The site on this Pseudomonas acyl-CoA-binding protein poses a problem of fit. It is built largely from helices that present alanine, valine, leucine and tyrosine, mixed with polar and charged side chains and flanked by loops. Hydrophobic surface offers little directional guidance, so a binder must match its shape without leaving polar groups buried and unpaired.

The target sequence: MNELDQRFKRATEIANRDIGFKPEAAVLLRSYALYKQATIGDIEGERPEPDEVVDIAKYAAWEQLEGMSSDEAKQQYVNLVEKTLAE

The starting binder, a nanobody: QVQLVESGGGLVQAGGSLRLSCAASGSLPSIVSMGWYRQAPGKERELVAAILLDGSTLYADSVKGRFTISRDNAKNTVYLQMNSLKPEDTAVYYCNFVQLSGMFGSLLSTDYWGKGTPVTVSS

In silico complex, binder last:
Amino acid sequence: MNELDQRFKRATEIANRDIGFKPEAAVLLRSYALYKQATIGDIEGERPEPDEVVDIAKYAAWEQLEGMSSDEAKQQYVNLVEKTLAE
Amino acid sequence: QVQLVESGGGLVQAGGSLRLSCAASGSLPSIVSMGWYRQAPGKERELVAAILLDGSTLYADSVKGRFTISRDNAKNTVYLQMNSLKPEDTAVYYCNFVQLSGMFGSLLSTDYWGKGTPVTVSS
Repeated sequence: MNELDQRFKRATEIANRDIGFKPEAAVLLRSYALYKQATIGDIEGERPEPDEVVDIAKYAAWEQLEGMSSDEAKQQYVNLVEKTLAE
Repeated sequence: QVQLVESGGGLVQAGGSLRLSCAASGSLPSIVSMGWYRQAPGKERELVAAILLDGSTLYADSVKGRFTISRDNAKNTVYLQMNSLKPEDTAVYYCNFVQLSGMFGSLLSTDYWGKGTPVTVSS
């Protein structure tokens, strides 16, 4: 596992802790989207049903990252987690 | 603790209009969706309209062109303008705010609901 992969794994473990901070919804959606782009790649599958408001927001956030490489998504995810924790 | 307070329901004749309001007490961070659901007797609760974080809107097909959702972020308030009302619109209307929590692949959501405001449309 290279250094970026190790930093990414550590960032996901830190962000998975119950540490009591509450980022804004935009930060949460972006962190979700970056994680999916890093681990899966470009968005796949059908658009959510029209009444699935959270899934629609998640789909839209991930779709905006289409074309971003896994390494770039990992780096941006790490940066986002570290910035959010410093606030 | 968040409390949602609804107003604006009541009795109206078909073709008429109503404006629903719903305000959240205090600051409510991380809201991804504000919206309205309705439930008629003997039916399941259904989405009527929602406005998302980015300002995009969703409407049930049965209300498109007649209902308009809007919000005032400074007041933590969502509105539903209901025009050209039909007897089929008769229901209890519930305000809904959806809060996000968590990070990365375990994004969680929490729904907040109002107590409901009855709307009756007479023929």

Residues are numbered sequentially along each chain, not by an antibody scheme. All structures and outcomes here are computed, with each effect inferred by comparing modelled interfaces, and none is measured.

At the start, the binder's CDR1 meets the target around P23 and A25. CDR2 rests on target A25, A26, V53 and I56, while CDR3 reaches target A15, L28, L29, Y32, K58 and Y77. Each trial changes one binder residue in the parent sequence, meaning the best design up to that point.

Trial 1 is S30I, in CDR1, where the serine hydrogen-bonds to the backbone of target P23 and packs against target A25. Carrying S30I, the binder is predicted to attach far less firmly. The model finds no reliable placement for it. Isoleucine has no hydroxyl, so the lost hydrogen bond is a plausible cause, as is the added bulk.

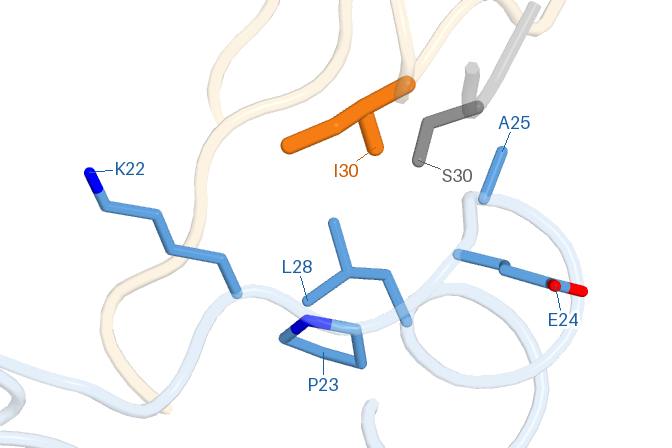
S30I beside target K22, P23, E24, A25 and L28, with the old side chain gray, the new one orange and target residues blue. The close-ups each come from a single predicted structure, whose polar contacts are dashed; the description keeps to bonds found in a majority of the models.

Trial 2 is A50G, at a CDR2 alanine that grazes target V53. The change is predicted to hurt binding. Glycine keeps no consistent contact with the target, which suggests that even a methyl group is useful beside this valine, though a more flexible backbone could also be responsible.

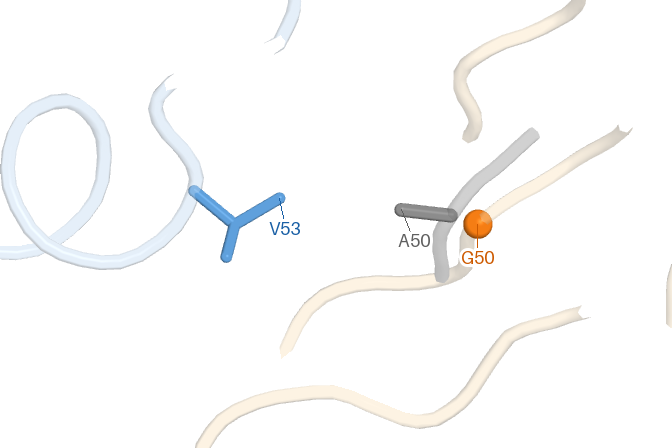
A50G next to target V53.

Trial 3 is V98I, in CDR3, where valine only just reaches target V53 and V54. Predicted binding improves over the parent sequence, and the change is carried forward. Isoleucine packs against both valines, while binder S33 eases away from target V53. The extra carbon probably closes a small hydrophobic gap while preserving the branched shape.

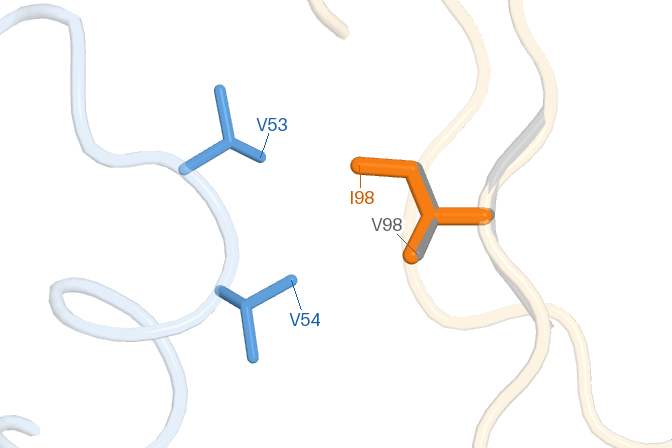
V98I with target V53 and V54.

Trial 4 is G102L, at a CDR3 glycine in faint contact with target L28. With G102L, the binder is expected to hold the target less firmly. Leucine packs on target L28, but binder M103 and F104 both lose target A15, and F104 also loses target Y77. The new side chain seems to gain its contact by displacing its neighbours.

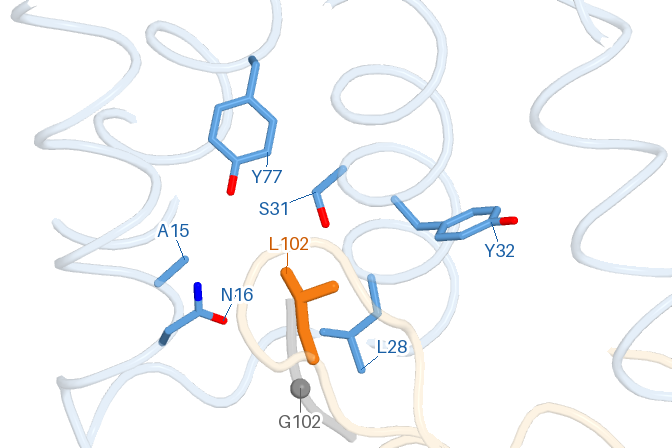
G102L amid target A15, N16, L28, S31, Y32 and Y77.

Trial 5 is S33F, in CDR1, where the serine now just brushes target V53. This change is predicted to hurt binding badly. No dependable pose emerges, so there are no new contacts to inspect. There may simply be too little room for an aromatic ring.

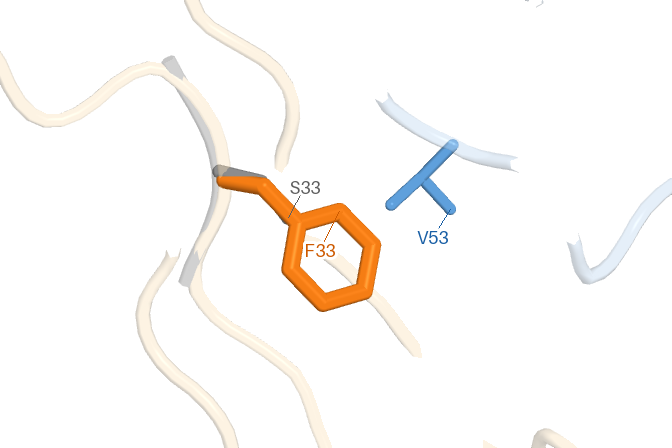
S33F beside target V53.

Trial 6 is F104A, at a CDR3 phenylalanine that packs against target A15, Y77 and V81. Modelled binding improves on the parent sequence, which adopts the change. Alanine makes only light contacts, with target T12, A15, N16, Y32 and Y77, and binder S30 loses its packing on target A25. Binder M103, however, now packs on target S31 and V81 and forms a backbone hydrogen bond to that serine. Removing the ring apparently lets the methionine settle in: a large side chain can make contacts and still obstruct a better arrangement.

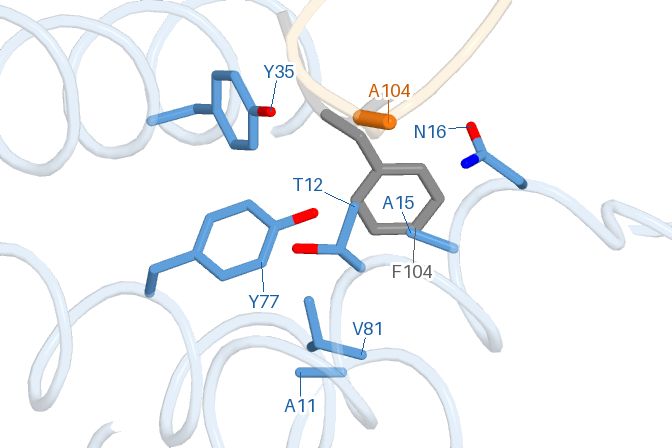
F104A among target A11, T12, A15, N16, Y35, Y77 and V81.

Trial 7 is P29I, in CDR1, where proline lies against target K22. Carrying P29I, the binder is predicted to grip the target much less firmly. Its position in the complex becomes uncertain. Proline restricts the backbone, and may be what holds neighbouring binder S30 in place for its hydrogen bond.

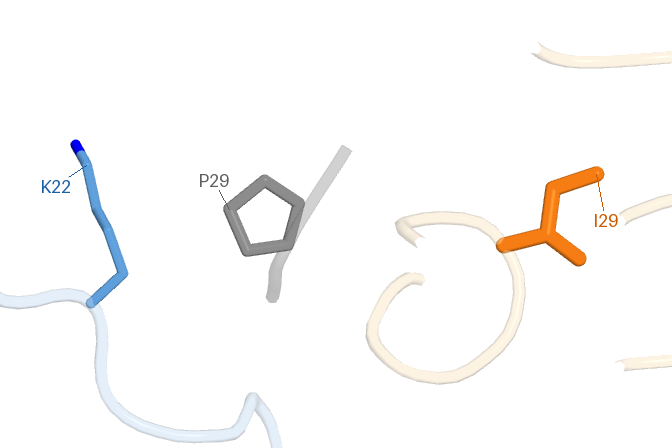
P29I near target K22, with the variant laid onto the earlier design's pose.

Trial 8 is G102W, again at the glycine that skims target L28. The change is computed to hurt binding. Tryptophan packs on target F21 and L28, and binder S30 regains target A25, but binder M103 loses its packing on target L28 and S31 along with the hydrogen bond to S31. As with leucine, a side chain here appears to disturb the rest of the loop.

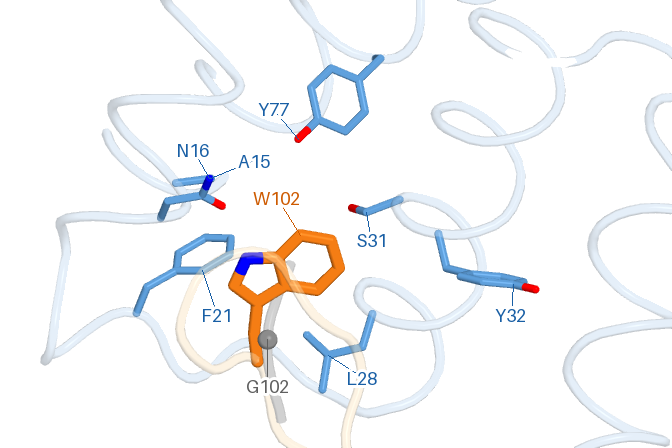
G102W with target A15, N16, F21, L28, S31, Y32 and Y77.

Trial 9 is S30Y, replacing the serine bonded to the backbone of target P23. Predicted binding deteriorates sharply versus the parent sequence. Tyrosine packs on target P23 and E24 without making that bond, and binder M103 comes away from target L28 and S31. Tyrosine does have a hydroxyl, but presumably carries it too far out to substitute for serine's.

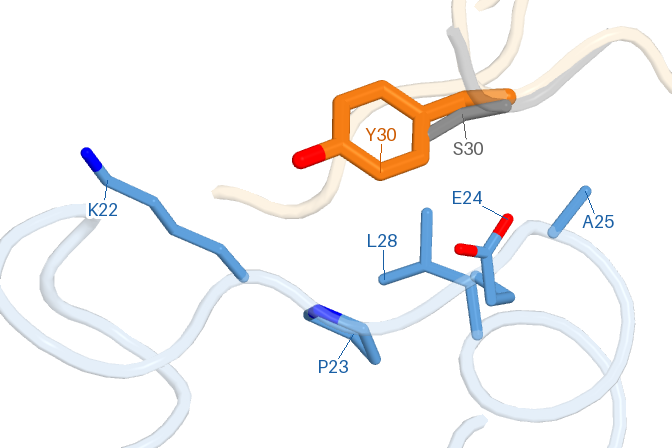
S30Y against target K22, P23, E24, A25 and L28.

Trial 10 is L107F, at a CDR3 leucine nestled against target L28, L29 and Y32. With L107F, the binder is expected to attach less firmly. Phenylalanine keeps those partners and adds target K58, while binder S30 picks up target E24 and A25. Binder M103, though, leaves target L28 and S31 and gains N16. The rigid ring may fit this patch only by shifting the loop.

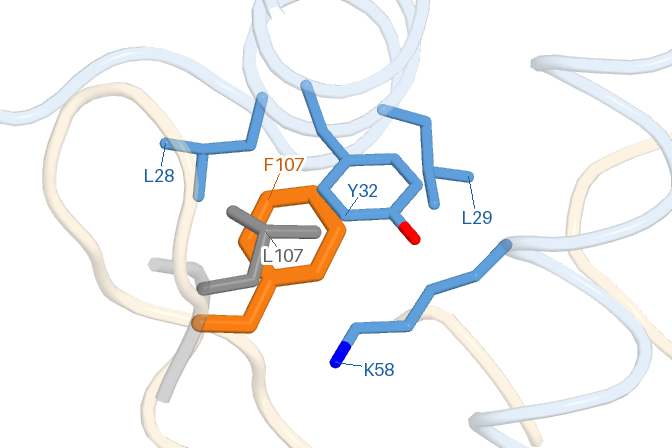
L107F with target L28, L29, Y32 and K58.

Trial 11 is I31L, at a CDR1 isoleucine that scarcely meets target A25. The change is predicted to be neutral for binding, and the parent sequence stays. Leucine's contact is equally faint. Binder S30 gains target A25 and binder A104 gains target T12, while binder M103 loses target T84 and its hydrogen bond to target S31. These shifts may cancel, and that bond alone does not look essential.

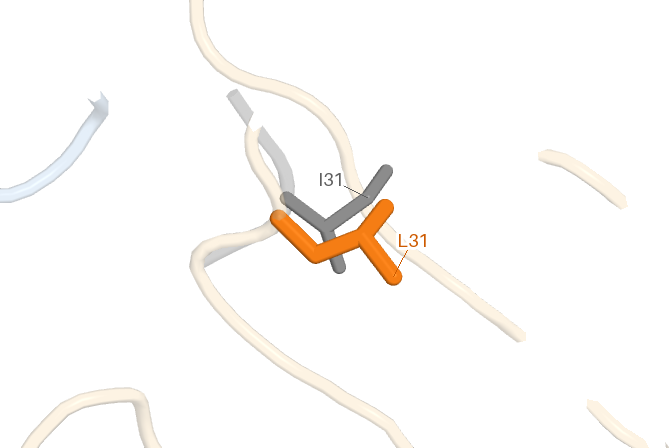
I31L, with no target residue close enough to be drawn.

Trial 12 is S33L, at the serine on the fringe of target V53. Modelled binding falls far below that of the parent sequence. Leucine packs on the valine, but binder L47 loses target D51, and binder L58 loses target V53 and I56. Together with the phenylalanine result, this suggests that bulk here props the surfaces apart.

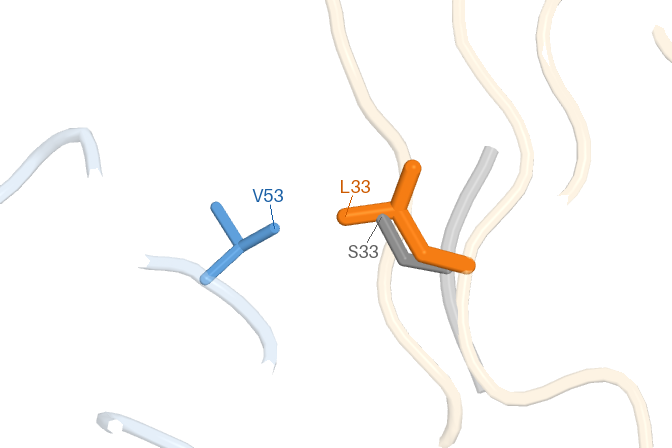
S33L next to target V53.

Trial 13 is S30L, at the serine that hydrogen-bonds to target P23. Carrying S30L, the binder is predicted to attach far less firmly. Leucine packs on target E24 and A25 instead. Binder M103 and A104 gain contacts with target N16, but M103 loses target L28 and its bond to target S31, and binder L100 loses target L29. Isoleucine, tyrosine and leucine all point to a need for a short hydrogen-bonding side chain here.

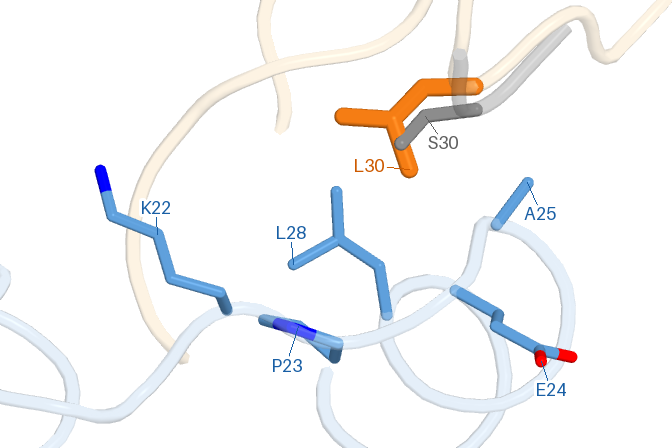
S30L beside target K22, P23, E24, A25 and L28.

Trial 14 is L107S, at the leucine covering target L28, L29 and Y32. The change is expected to hurt binding. Serine hydrogen-bonds to target K58 but gives up that packing, and binder M103 loses target L28. The polar contact seems a poor trade for buried hydrophobic surface, leaving leucine ahead of both the smaller and the larger residue.

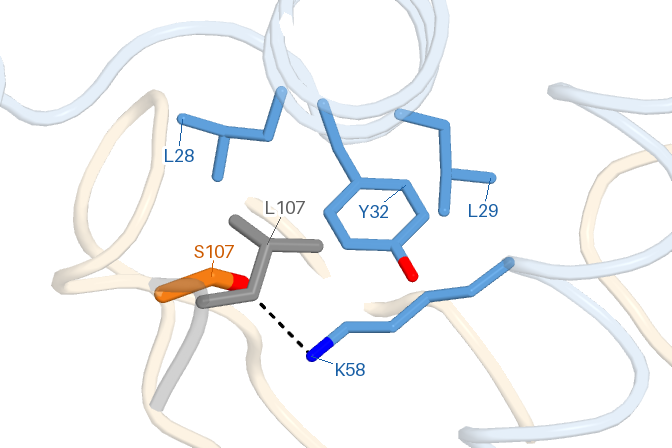
L107S with target L28, L29, Y32 and K58.

Trial 15 is L100F, in CDR3, where leucine rests on target L28 and L29. Predicted binding deteriorates relative to the parent sequence. Phenylalanine keeps both contacts and reaches target V54 too, so the contacts do not explain the loss. A flat ring may fit less comfortably than a branched chain.

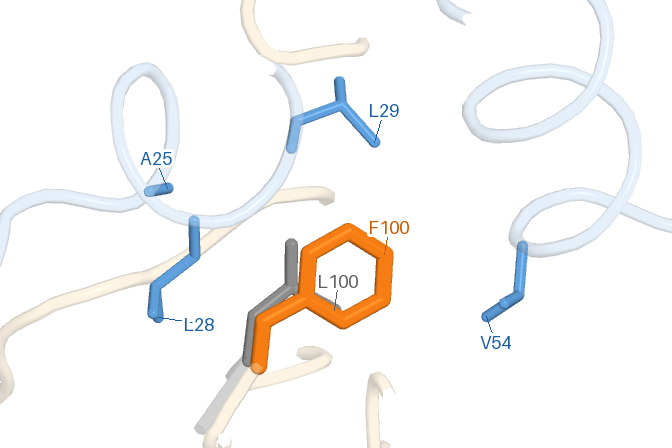
L100F among target A25, L28, L29 and V54.

Trial 16 is L53H, at a CDR2 leucine that packs against target A25 and A26. With L53H, the binder is predicted to attach far more firmly, and this becomes the parent sequence. Histidine retains both alanines and adds target L29. No new hydrogen bond appears, so the benefit may come from the compact ring lying well against the helix, although the added packing hardly accounts for its size.

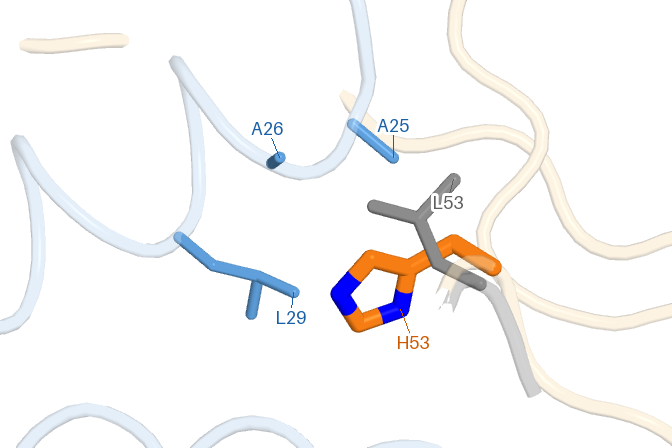
L53H against target A25, A26 and L29.

Trial 17 is L100W, at a leucine that now sits on target A25 and L29. The change is computed to hurt binding severely. Tryptophan keeps target L29 but leaves A25, extending toward target V54, A57 and K58. Since phenylalanine costs something and tryptophan costs more, albeit in a different parent, this space probably suits nothing much larger than leucine.

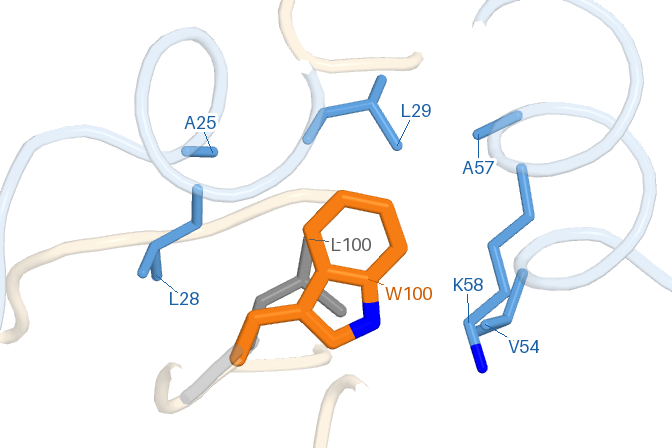
L100W with target A25, L28, L29, V54, A57 and K58.

Trial 18 is A104P, at the alanine now packed against target A15 and N16. Modelled binding weakens versus the parent sequence. Proline contacts target T12, N16, Y35 and Y77, and binder G105 gains a backbone hydrogen bond to target K36. Meanwhile binder M103 loses target L28 and S31, and binder A50 loses target V53. Like phenylalanine, proline may keep the methionine from its best position, here by constraining the backbone.

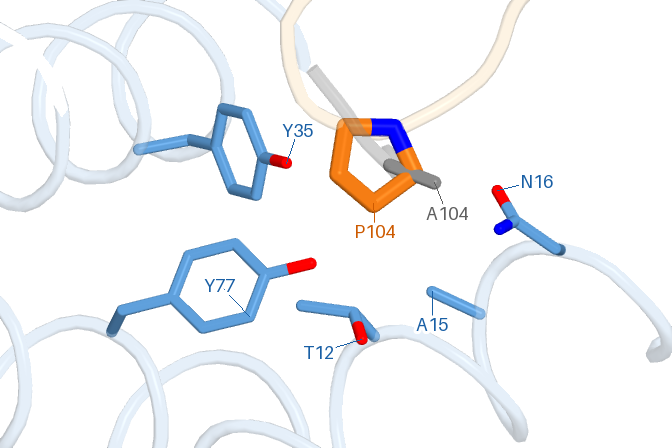
A104P amid target T12, A15, N16, Y35 and Y77.

Trial 19 is S101E, at a CDR3 serine in marginal contact with target L28. Carrying S101E, the binder is predicted to attach about as firmly, and the change is not kept. Glutamate only grazes target K22 and L28, forming no salt bridge, while binder A50 loses its packing on target V53. The charge probably stays mostly in solvent.

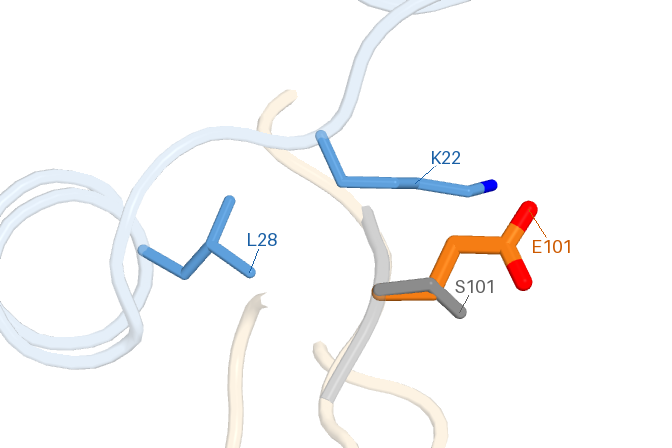
S101E near target K22 and L28.

The best design overall is V98I/F104A/L53H, which has a confidently modelled interface and is predicted to bind far better than the starting nanobody.

Its sequence: QVQLVESGGGLVQAGGSLRLSCAASGSLPSIVSMGWYRQAPGKERELVAAILHDGSTLYADSVKGRFTISRDNAKNTVYLQMNSLKPEDTAVYYCNFIQLSGMAGSLLSTDYWGKGTPVTVSS

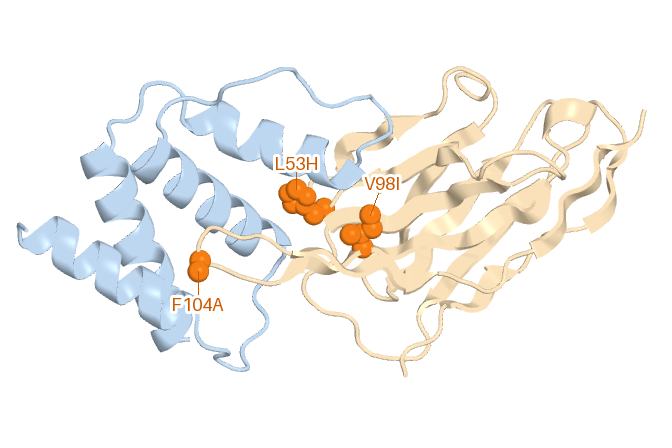
The final complex, with the target pale blue, the binder pale orange and the side chains that differ from the start as orange spheres.

The predictions favor closely fitted, moderately sized side chains on this target's hydrophobic patches. Around target A25, A26, L28, L29 and Y32, that means histidine at binder position 53 and leucine at 100 and 107. Around target V53, V54 and I56, it means isoleucine at binder 98, supported by binder L47, A50 and L58, with the small serine kept at 33. Binder M103 lies across target L28, S31, V81 and T84, with a backbone hydrogen bond to target Y77, and appears best served by glycine before it and alanine after it. In CDR1, the models favor proline at 29 against target K22 and serine at 30 for its bond to the backbone of target P23. Binder positions 31 and 101 tolerate the substitutions tried.

The predictions argue against bulk at binder 30, 33 and 102, aromatic rings at 100, 104 and 107, and proline at 104. They also discourage replacing the proline at 29, or trimming away the hydrophobic contact at 50 or 107. A new contact on this surface has to be weighed against what it displaces, because larger side chains often touch more of the target while pulling their neighbours off it.